Antibody Fv variants against an S4 domain protein

The target was an RNA-binding S4 domain-containing protein from Sphingomonadales.

Target sequence: MRLDKLLFALRLAKSRTLAQRWIAEGHMRRNGVRVLRIDQPVCPGDTLTLPLPDARGAPVLVIEILSLPLRRGPATEARMHYRAVGPALTGADHSP

Starting Fv, numbered sequentially along each chain: VH: QVQLVQSGAEVKKPGSSVKVSCKASGGTFSESRFSWVRQAPGQGLEYLGWIIPHNGNTYYNEKFKGRVTITADKSTSTAYMELSSLRSEDTAVYYCARNSDEKPNPIALYYWGQGTMVTVSS VL: DVVMTQSPLSLPVTLGQPASISCRSSQSLLTLDGYNMLYWFQQRPGQSPRRLIYKASNRASGVPDRFSGSGSGTDFTLKISRVEAEDVGVYYCMQGLTTIITFGQGTKLEIK

Backbone model:
Amino acid sequence: MRLDKLLFALRLAKSRTLAQRWIAEGHMRRNGVRVLRIDQPVCPGDTLTLPLPDARGAPVLVIEILSLPLRRGPATEARMHYRAVGPALTGADHSP
Amino acid sequence: QVQLVQSGAEVKKPGSSVKVSCKASGGTFSESRFSWVRQAPGQGLEYLGWIIPHNGNTYYNEKFKGRVTITADKSTSTAYMELSSLRSEDTAVYYCARNSDEKPNPIALYYWGQGTMVTVSS
Amino acid sequence: DVVMTQSPLSLPVTLGQPASISCRSSQSLLTLDGYNMLYWFQQRPGQSPRRLIYKASNRASGVPDRFSGSGSGTDFTLKISRVEAEDVGVYYCMQGLTTIITFGQGTKLEIK
Repeated sequence: MRLDKLLFALRLAKSRTLAQRWIAEGHMRRNGVRVLRIDQPVCPGDTLTLPLPDARGAPVLVIEILSLPLRRGPATEARMHYRAVGPALTGADHSP
Repeated sequence: QVQLVQSGAEVKKPGSSVKVSCKASGGTFSESRFSWVRQAPGQGLEYLGWIIPHNGNTYYNEKFKGRVTITADKSTSTAYMELSSLRSEDTAVYYCARNSDEKPNPIALYYWGQGTMVTVSS
Repeated sequence: DVVMTQSPLSLPVTLGQPASISCRSSQSLLTLDGYNMLYWFQQRPGQSPRRLIYKASNRASGVPDRFSGSGSGTDFTLKISRVEAEDVGVYYCMQGLTTIITFGQGTKLEIK
């Protein structure tokens, strides 16, 4: 699935425009690698680094994609498609 | 021209371990996903797990969690699968496979190795 | 887990006749992007599996045009318009929607 559509479908970005800006400005990583293309392919099991607070208020959220969404559903459905992962396993580079 | 070349056939005793290698050539090794699939004689395909060499992230099928270890060596472009505490029912051909990062969606299990026969017998 | 169910499990076919293999998933494989995350593989006797059809209907490179995939959501079909001797083998469907990849049971195609 395209990264920009995925972020919107999972309610991680409030709009596709915001998702595209995060990607174009270099705020996103996939499997530890910076991604700049809004159409970056994402598959189940990928780890994404997002410019969002995690549960502890850290400035970066890291998630694992568990499955691809079939629709943009309610937030409870969206959270079934990913889980938060610990920051110690994702690398330390959180540059803007 | 991605090619996946696996290590040779092995005969093992119950209770031992086996480590199968998968050497990749062509394409980008470290950012690709490498999967392991097995097939017992006369049976269907069974998924074991995967690795992404760049960050070392792995995933294991719950049926094999605790007995399967998947690793990668970026310097040799080689993925490994190790299965411990071998039983006779682990007799199978073990395949490695690699995804394609084709747009707009990745293609799962796009490239396949030739397979490695592992026989577990007394 | 997404359960993949193939039918028939054994398919004897006369050379030159059409063949059809069904695959059903326990949930829809149609993503928001409009792609069905459904794949078909062919395994000839003594060989590795090879990709045949990806995303339900796209033939992989080098696959003859007598092979076609169709279907959407939960119901999918692989068709061979005219079976040739080289088509003998086992055919598997697979879903790529979730982190756990799952296969159908396989359909053994053989010449009667």

All structures and binding effects here were computed rather than measured.

With heavy p.Asn105Asp and light p.Leu32Ile, the binder was predicted to hold the target more firmly. In CDR-L1, isoleucine kept leucine's contacts with target Ala9 and Arg71 and its backbone hydrogen bond to Pro69, adding packing against Met1, Pro69 and Arg72. In CDR-H3, the aspartate lost asparagine's hydrogen bond to target Met1. A snugger fit of isoleucine probably outweighed that loss, though neither mutation was tested alone. This variant became the parent.

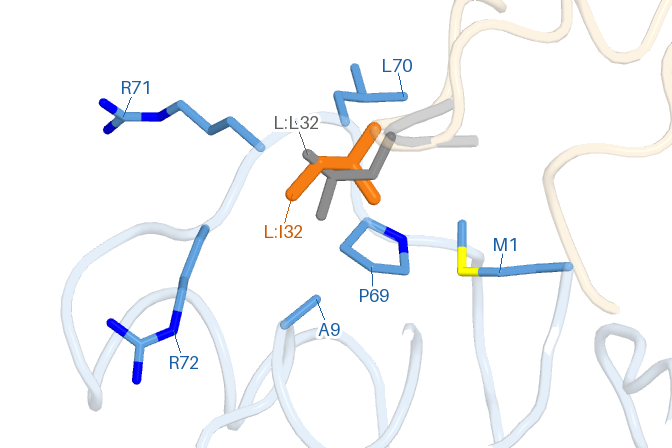
Light p.Leu32Ile, with the old side chain gray, the new one orange, and target residues including Met1, Ala9 and Pro69 blue. Throughout, dashed lines are the polar contacts of just the one model drawn; the description keeps to bonds found in a majority of the models.

Once heavy p.Pro104Ile and light p.Ile32Pro were in the sequence, predicted affinity was far lower. No reliable complex emerged. In the parent, heavy Pro104 of CDR-H3 lay against target Pro41, and light Ile32 bonded to the target backbone. Proline restricts the backbone and lacks an amide hydrogen, so either removing or introducing it could have disturbed a contact loop.

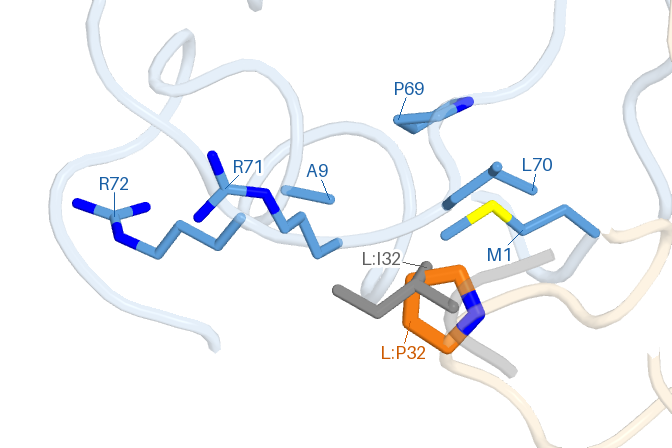
Light p.Ile32Pro beside target Met1, Ala9 and Pro69 to Arg72.

For light p.Asp33Leu with light p.Thr99Val, the computed call was worse. In CDR-L3, threonine had hydrogen-bonded to the backbone of target Gly45, Ile65 and Leu66. Valine, lacking the hydroxyl, kept only the main-chain bond to Leu66 and rested against Pro44 and Leu66, perhaps too little compensation. Light Leu33 added target Lys5 to its Met1 contact, while light Ile32 lost Met1.

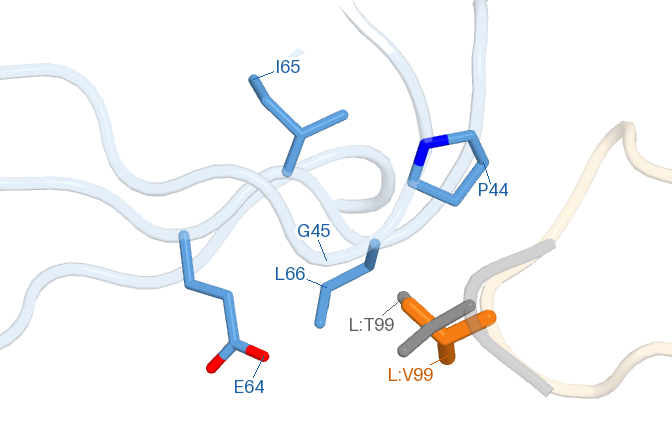
Light p.Thr99Val beside target Pro44, Gly45, Ile65 and Leu66.

When light p.Ile32Ser and light p.Asp33Asn were made, modelled binding went down sharply. The Fv could not be placed with confidence. Small, polar serine would be a poor substitute for isoleucine's broad packing, and asparagine removed a charge beside target Met1. Either could have contributed.

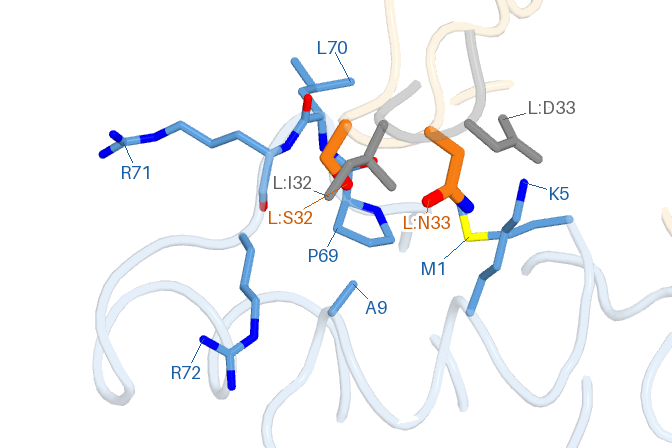
Light p.Ile32Ser and p.Asp33Asn laid onto the parent's pose, near target Met1, Lys5, Ala9 and Pro69.

With heavy p.Glu31Asp and light p.Gly96Lys, the binder was expected to hold the target far less firmly. Its position became uncertain. Heavy Glu31 in CDR-H1 had leaned on target Val33, and light Gly96 in CDR-L3 had grazed target Pro44. The shorter acid may have lost reach, or lysine may have crowded a space suited to glycine.

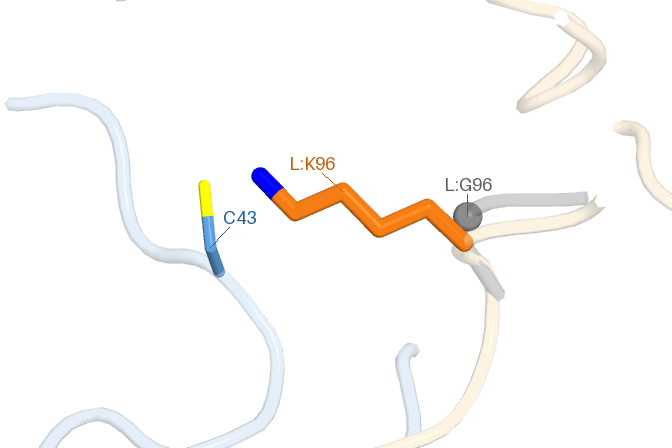
Light p.Gly96Lys beside target Cys43.

Once heavy p.Arg33Met and heavy p.Asn57Asp were introduced, computed affinity was much lower, without a dependable structure. Arginine in CDR-H1 had formed a salt bridge with target Asp46 and a hydrogen bond to the Pro44 backbone, which methionine's side chain could not reproduce. Heavy Asn57 in CDR-H2 had only brushed target Gly45, Thr47 and Leu89, but its replacement could also have mattered.

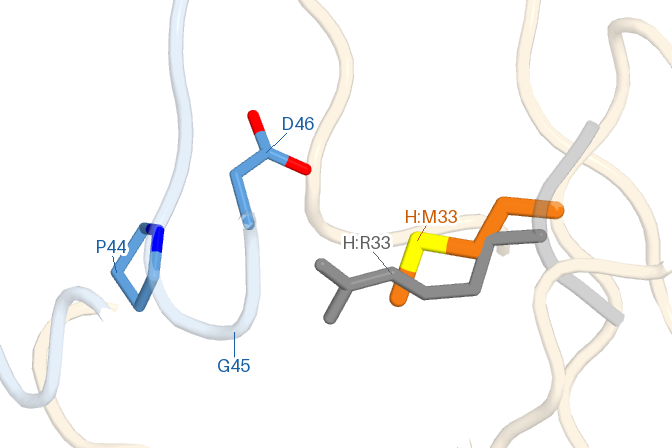
Heavy p.Arg33Met laid onto the parent's pose, near target Pro44, Gly45 and Asp46.

For heavy p.Asn57Asp with light p.Thr31Gly, the prediction was far worse. No convincing complex formed. Glycine removed the CDR-L1 side chain that had met target Met1 and Leu68, and may have loosened the loop. Because this trial shared the aspartate with the previous one, an unwelcome charge at heavy position 57 was also plausible.

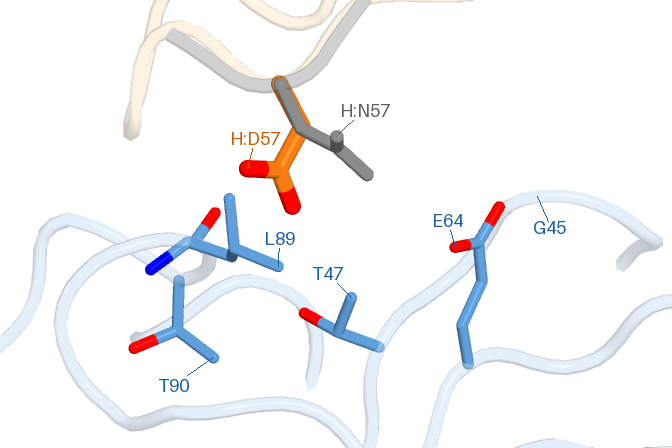
Heavy p.Asn57Asp laid onto the parent's pose, near target Thr47, Glu64 and Leu89.

When heavy p.Asn55Asp and light p.Leu97Met were made, predicted binding stayed about level. In CDR-H2, a glancing contact with target Asn31 became closer packing, and heavy His54 gained a hydrogen bond to that residue's backbone. In CDR-L3, methionine kept the backbone bond and packing with target Leu68 but lost Leu70, while CDR-L1 also shed some packing. Gains and losses may have cancelled, and the parent was retained.

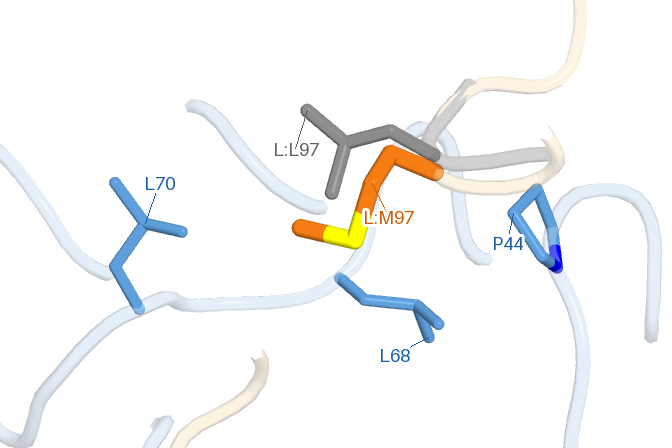
Light p.Leu97Met beside target Pro44, Leu68 and Leu70.

With heavy p.Pro104Arg and light p.Thr31Met, the modelled binder held the target much less firmly, and its placement was unreliable. Arginine may have relaxed CDR-H3 where proline had met target Pro41, or methionine may have been too long for threonine's place against target Met1 and Leu68.

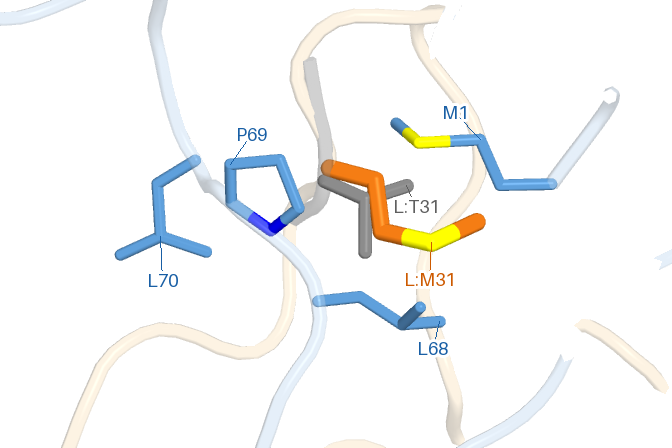
Light p.Thr31Met beside target Met1 and Leu68 to Leu70.

Once heavy p.Asn55Ser and light p.Thr98Lys were present, expected affinity was lower. Serine settled against target Asn31, which asparagine had only skimmed, and lysine in CDR-L3 kept threonine's contact with target Ser67. These contacts did not explain the decline.

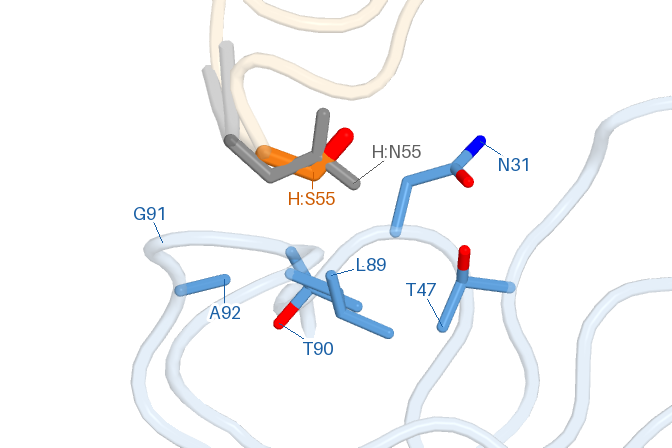
Heavy p.Asn55Ser beside target Asn31, Thr47 and Leu89 to Ala92.

For light p.Thr31Leu with light p.Asp33Asn, the computed verdict was far worse. The bound arrangement was unresolved. Both original residues had touched target Met1. Every replacement of light Thr31 had accompanied a large drop, suggesting a need for its compact shape, but light p.Asp33Asn had also appeared in an earlier large drop.

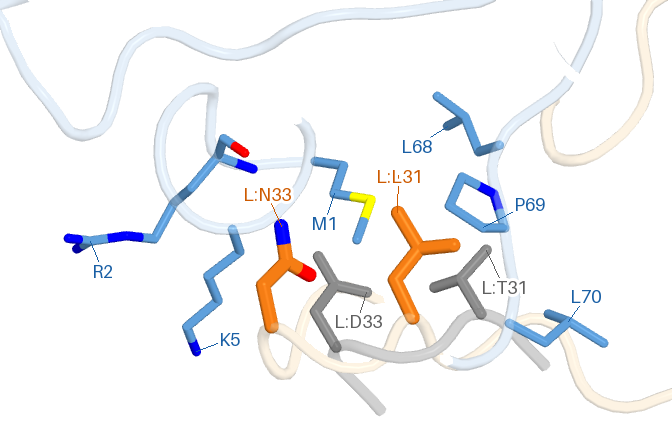
Light p.Thr31Leu and p.Asp33Asn beside target Met1, Arg2, Lys5 and Leu68.

When light p.Thr99Arg and light p.Ile100Leu were made, predicted binding went up. Like valine, arginine gave up threonine's side-chain hydrogen bonds, kept the main-chain bond to target Leu66 and lay against Pro44 and Leu66. It also reached target Gly45 and formed a salt bridge with Glu64, which plausibly repaid the loss despite the like charge of nearby target Arg83. Light position 100 made no steady contact before or after, though an indirect effect remained possible. Both mutations were carried forward.

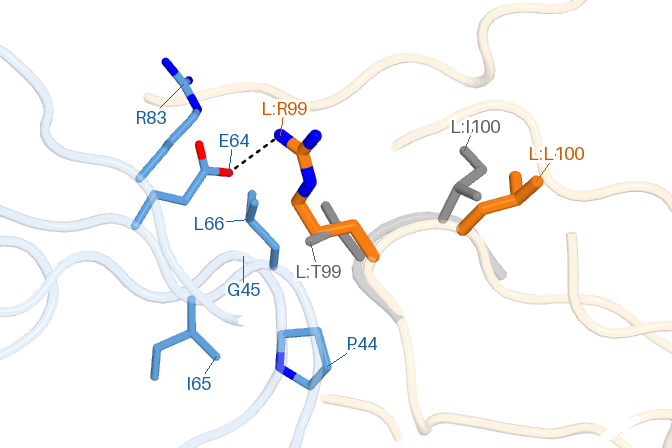
Light p.Thr99Arg and p.Ile100Leu with target Pro44, Glu64, Leu66 and Arg83.

With heavy p.Ala108Pro and light p.Leu30Tyr, the binder was predicted to grip the target more firmly. Heavy position 108 in CDR-H3 still had no lasting target contact, and light position 30 in CDR-L1 still only grazed target Leu70. Elsewhere, heavy Glu102 gained a salt bridge with target Arg30 and heavy Asn55 closed on target Asn31, while light Arg99 lost its packing with target Gly45. The benefit was probably indirect, perhaps through proline shaping CDR-H3, although the trial did not separate the mutations. Both joined the parent.

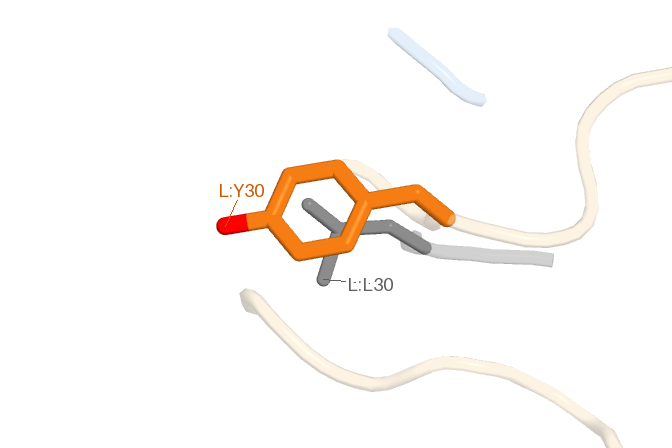
Light p.Leu30Tyr, with no target residue close enough to be drawn.

Once light p.Ser28Asn and light p.Tyr30Phe were in place, computed affinity was essentially unchanged. In CDR-L1, asparagine made fuller contact with target Leu70 than serine had, and light Ile32 gained a backbone bond to it. Phenylalanine remained as peripheral as tyrosine. The added contacts brought no evident benefit, so the parent stood.

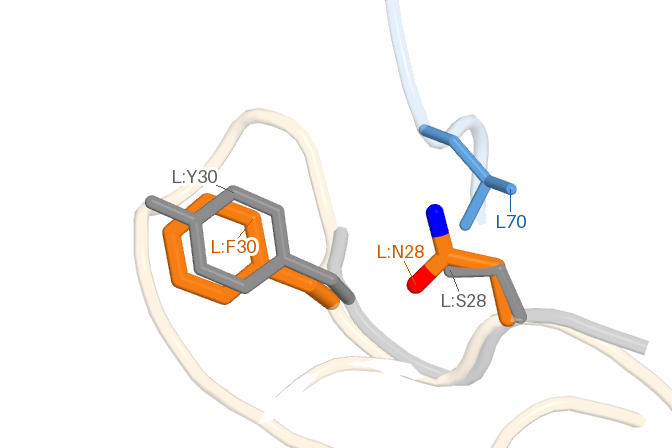
Light p.Ser28Asn and p.Tyr30Phe beside target Leu70.

For heavy p.Ile52Lys with light p.Asp33Val, the predicted call was far worse, with no trustworthy complex. Isoleucine in CDR-H2 had rested against target Asn31, where lysine may have been hard to accommodate. Valine removed the acid beside target Met1, possibly forfeiting attraction to the basic Arg2 and Lys5 nearby.

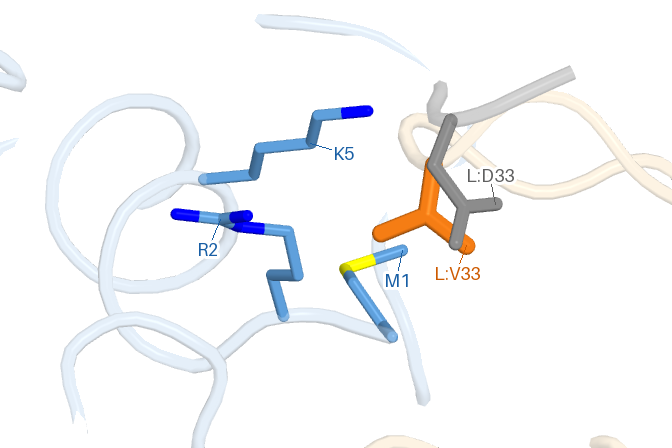
Light p.Asp33Val laid onto the parent's pose, near target Met1, Arg2 and Lys5.

When heavy p.Asn57Trp and light p.Tyr30Met were made, modelled binding roughly stayed put. Tryptophan exchanged asparagine's hydrogen bond to the target Leu89 backbone for one to Gly45, and spread across Thr47, Glu64 and Leu89. Heavy Asn55 gained a bond to the target Asn31 backbone, while methionine, like tyrosine, merely brushed target Leu70. There appeared to be room for the large ring, but the pair offered no net gain and was not kept.

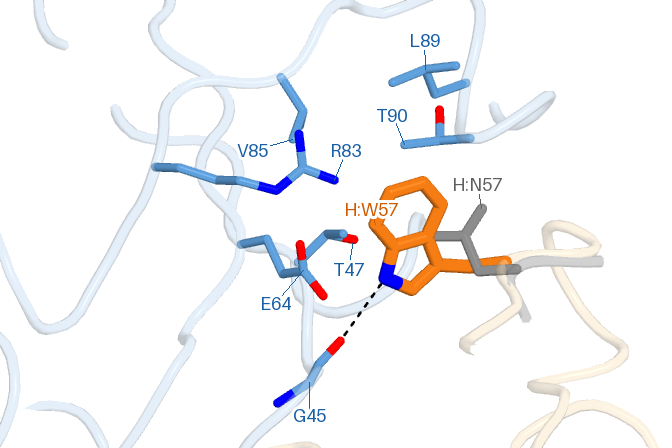
Heavy p.Asn57Trp beside target Gly45, Thr47, Glu64 and Leu89.

The best design carried heavy p.Asn105Asp and p.Ala108Pro with light p.Leu30Tyr, p.Leu32Ile, p.Thr99Arg and p.Ile100Leu. It was predicted to bind far better than the start, and its interface was modelled with confidence.

Final sequence: VH: QVQLVQSGAEVKKPGSSVKVSCKASGGTFSESRFSWVRQAPGQGLEYLGWIIPHNGNTYYNEKFKGRVTITADKSTSTAYMELSSLRSEDTAVYYCARNSDEKPDPIPLYYWGQGTMVTVSS VL: DVVMTQSPLSLPVTLGQPASISCRSSQSLYTIDGYNMLYWFQQRPGQSPRRLIYKASNRASGVPDRFSGSGSGTDFTLKISRVEAEDVGVYYCMQGLTRLITFGQGTKLEIK

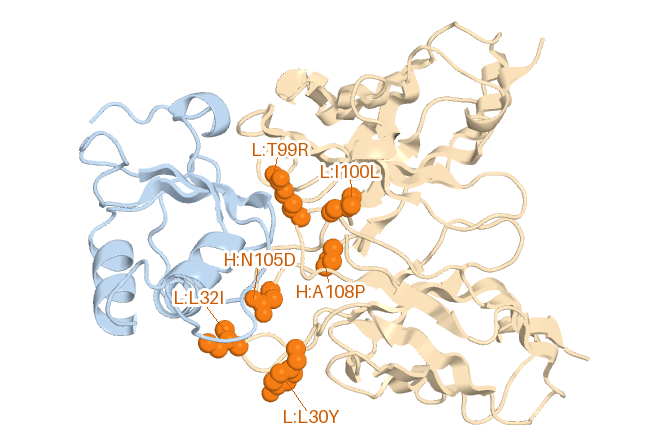
The whole final complex, with the target pale blue, the binder pale orange and side chains differing from the start as orange spheres.

Overall, the predictions favored backbone hydrogen bonds from light positions 99, 97 and 32 to target Leu66, Leu68 and Pro69. Around these, the preferred light-chain side chains were a compact threonine at 31, a branched hydrophobic residue at 32, an acid at 33, a nonpolar residue at 97, and an arginine at 99 reaching target Glu64. On the heavy chain, they favored Arg33 opposite target Asp46, Glu102 opposite target Arg30, Ile52 against target Asn31, and a proline-rich CDR-H3. Light positions 28 and 30 and heavy positions 55 and 57 tolerated some variation. With the caution that every mutation came in a pair, the predictions argued against replacing light Thr31, Ile32 or Asp33, removing heavy Arg33 or Pro104, placing aspartate at heavy 57, or introducing lysine at heavy 52, light 96 or light 98.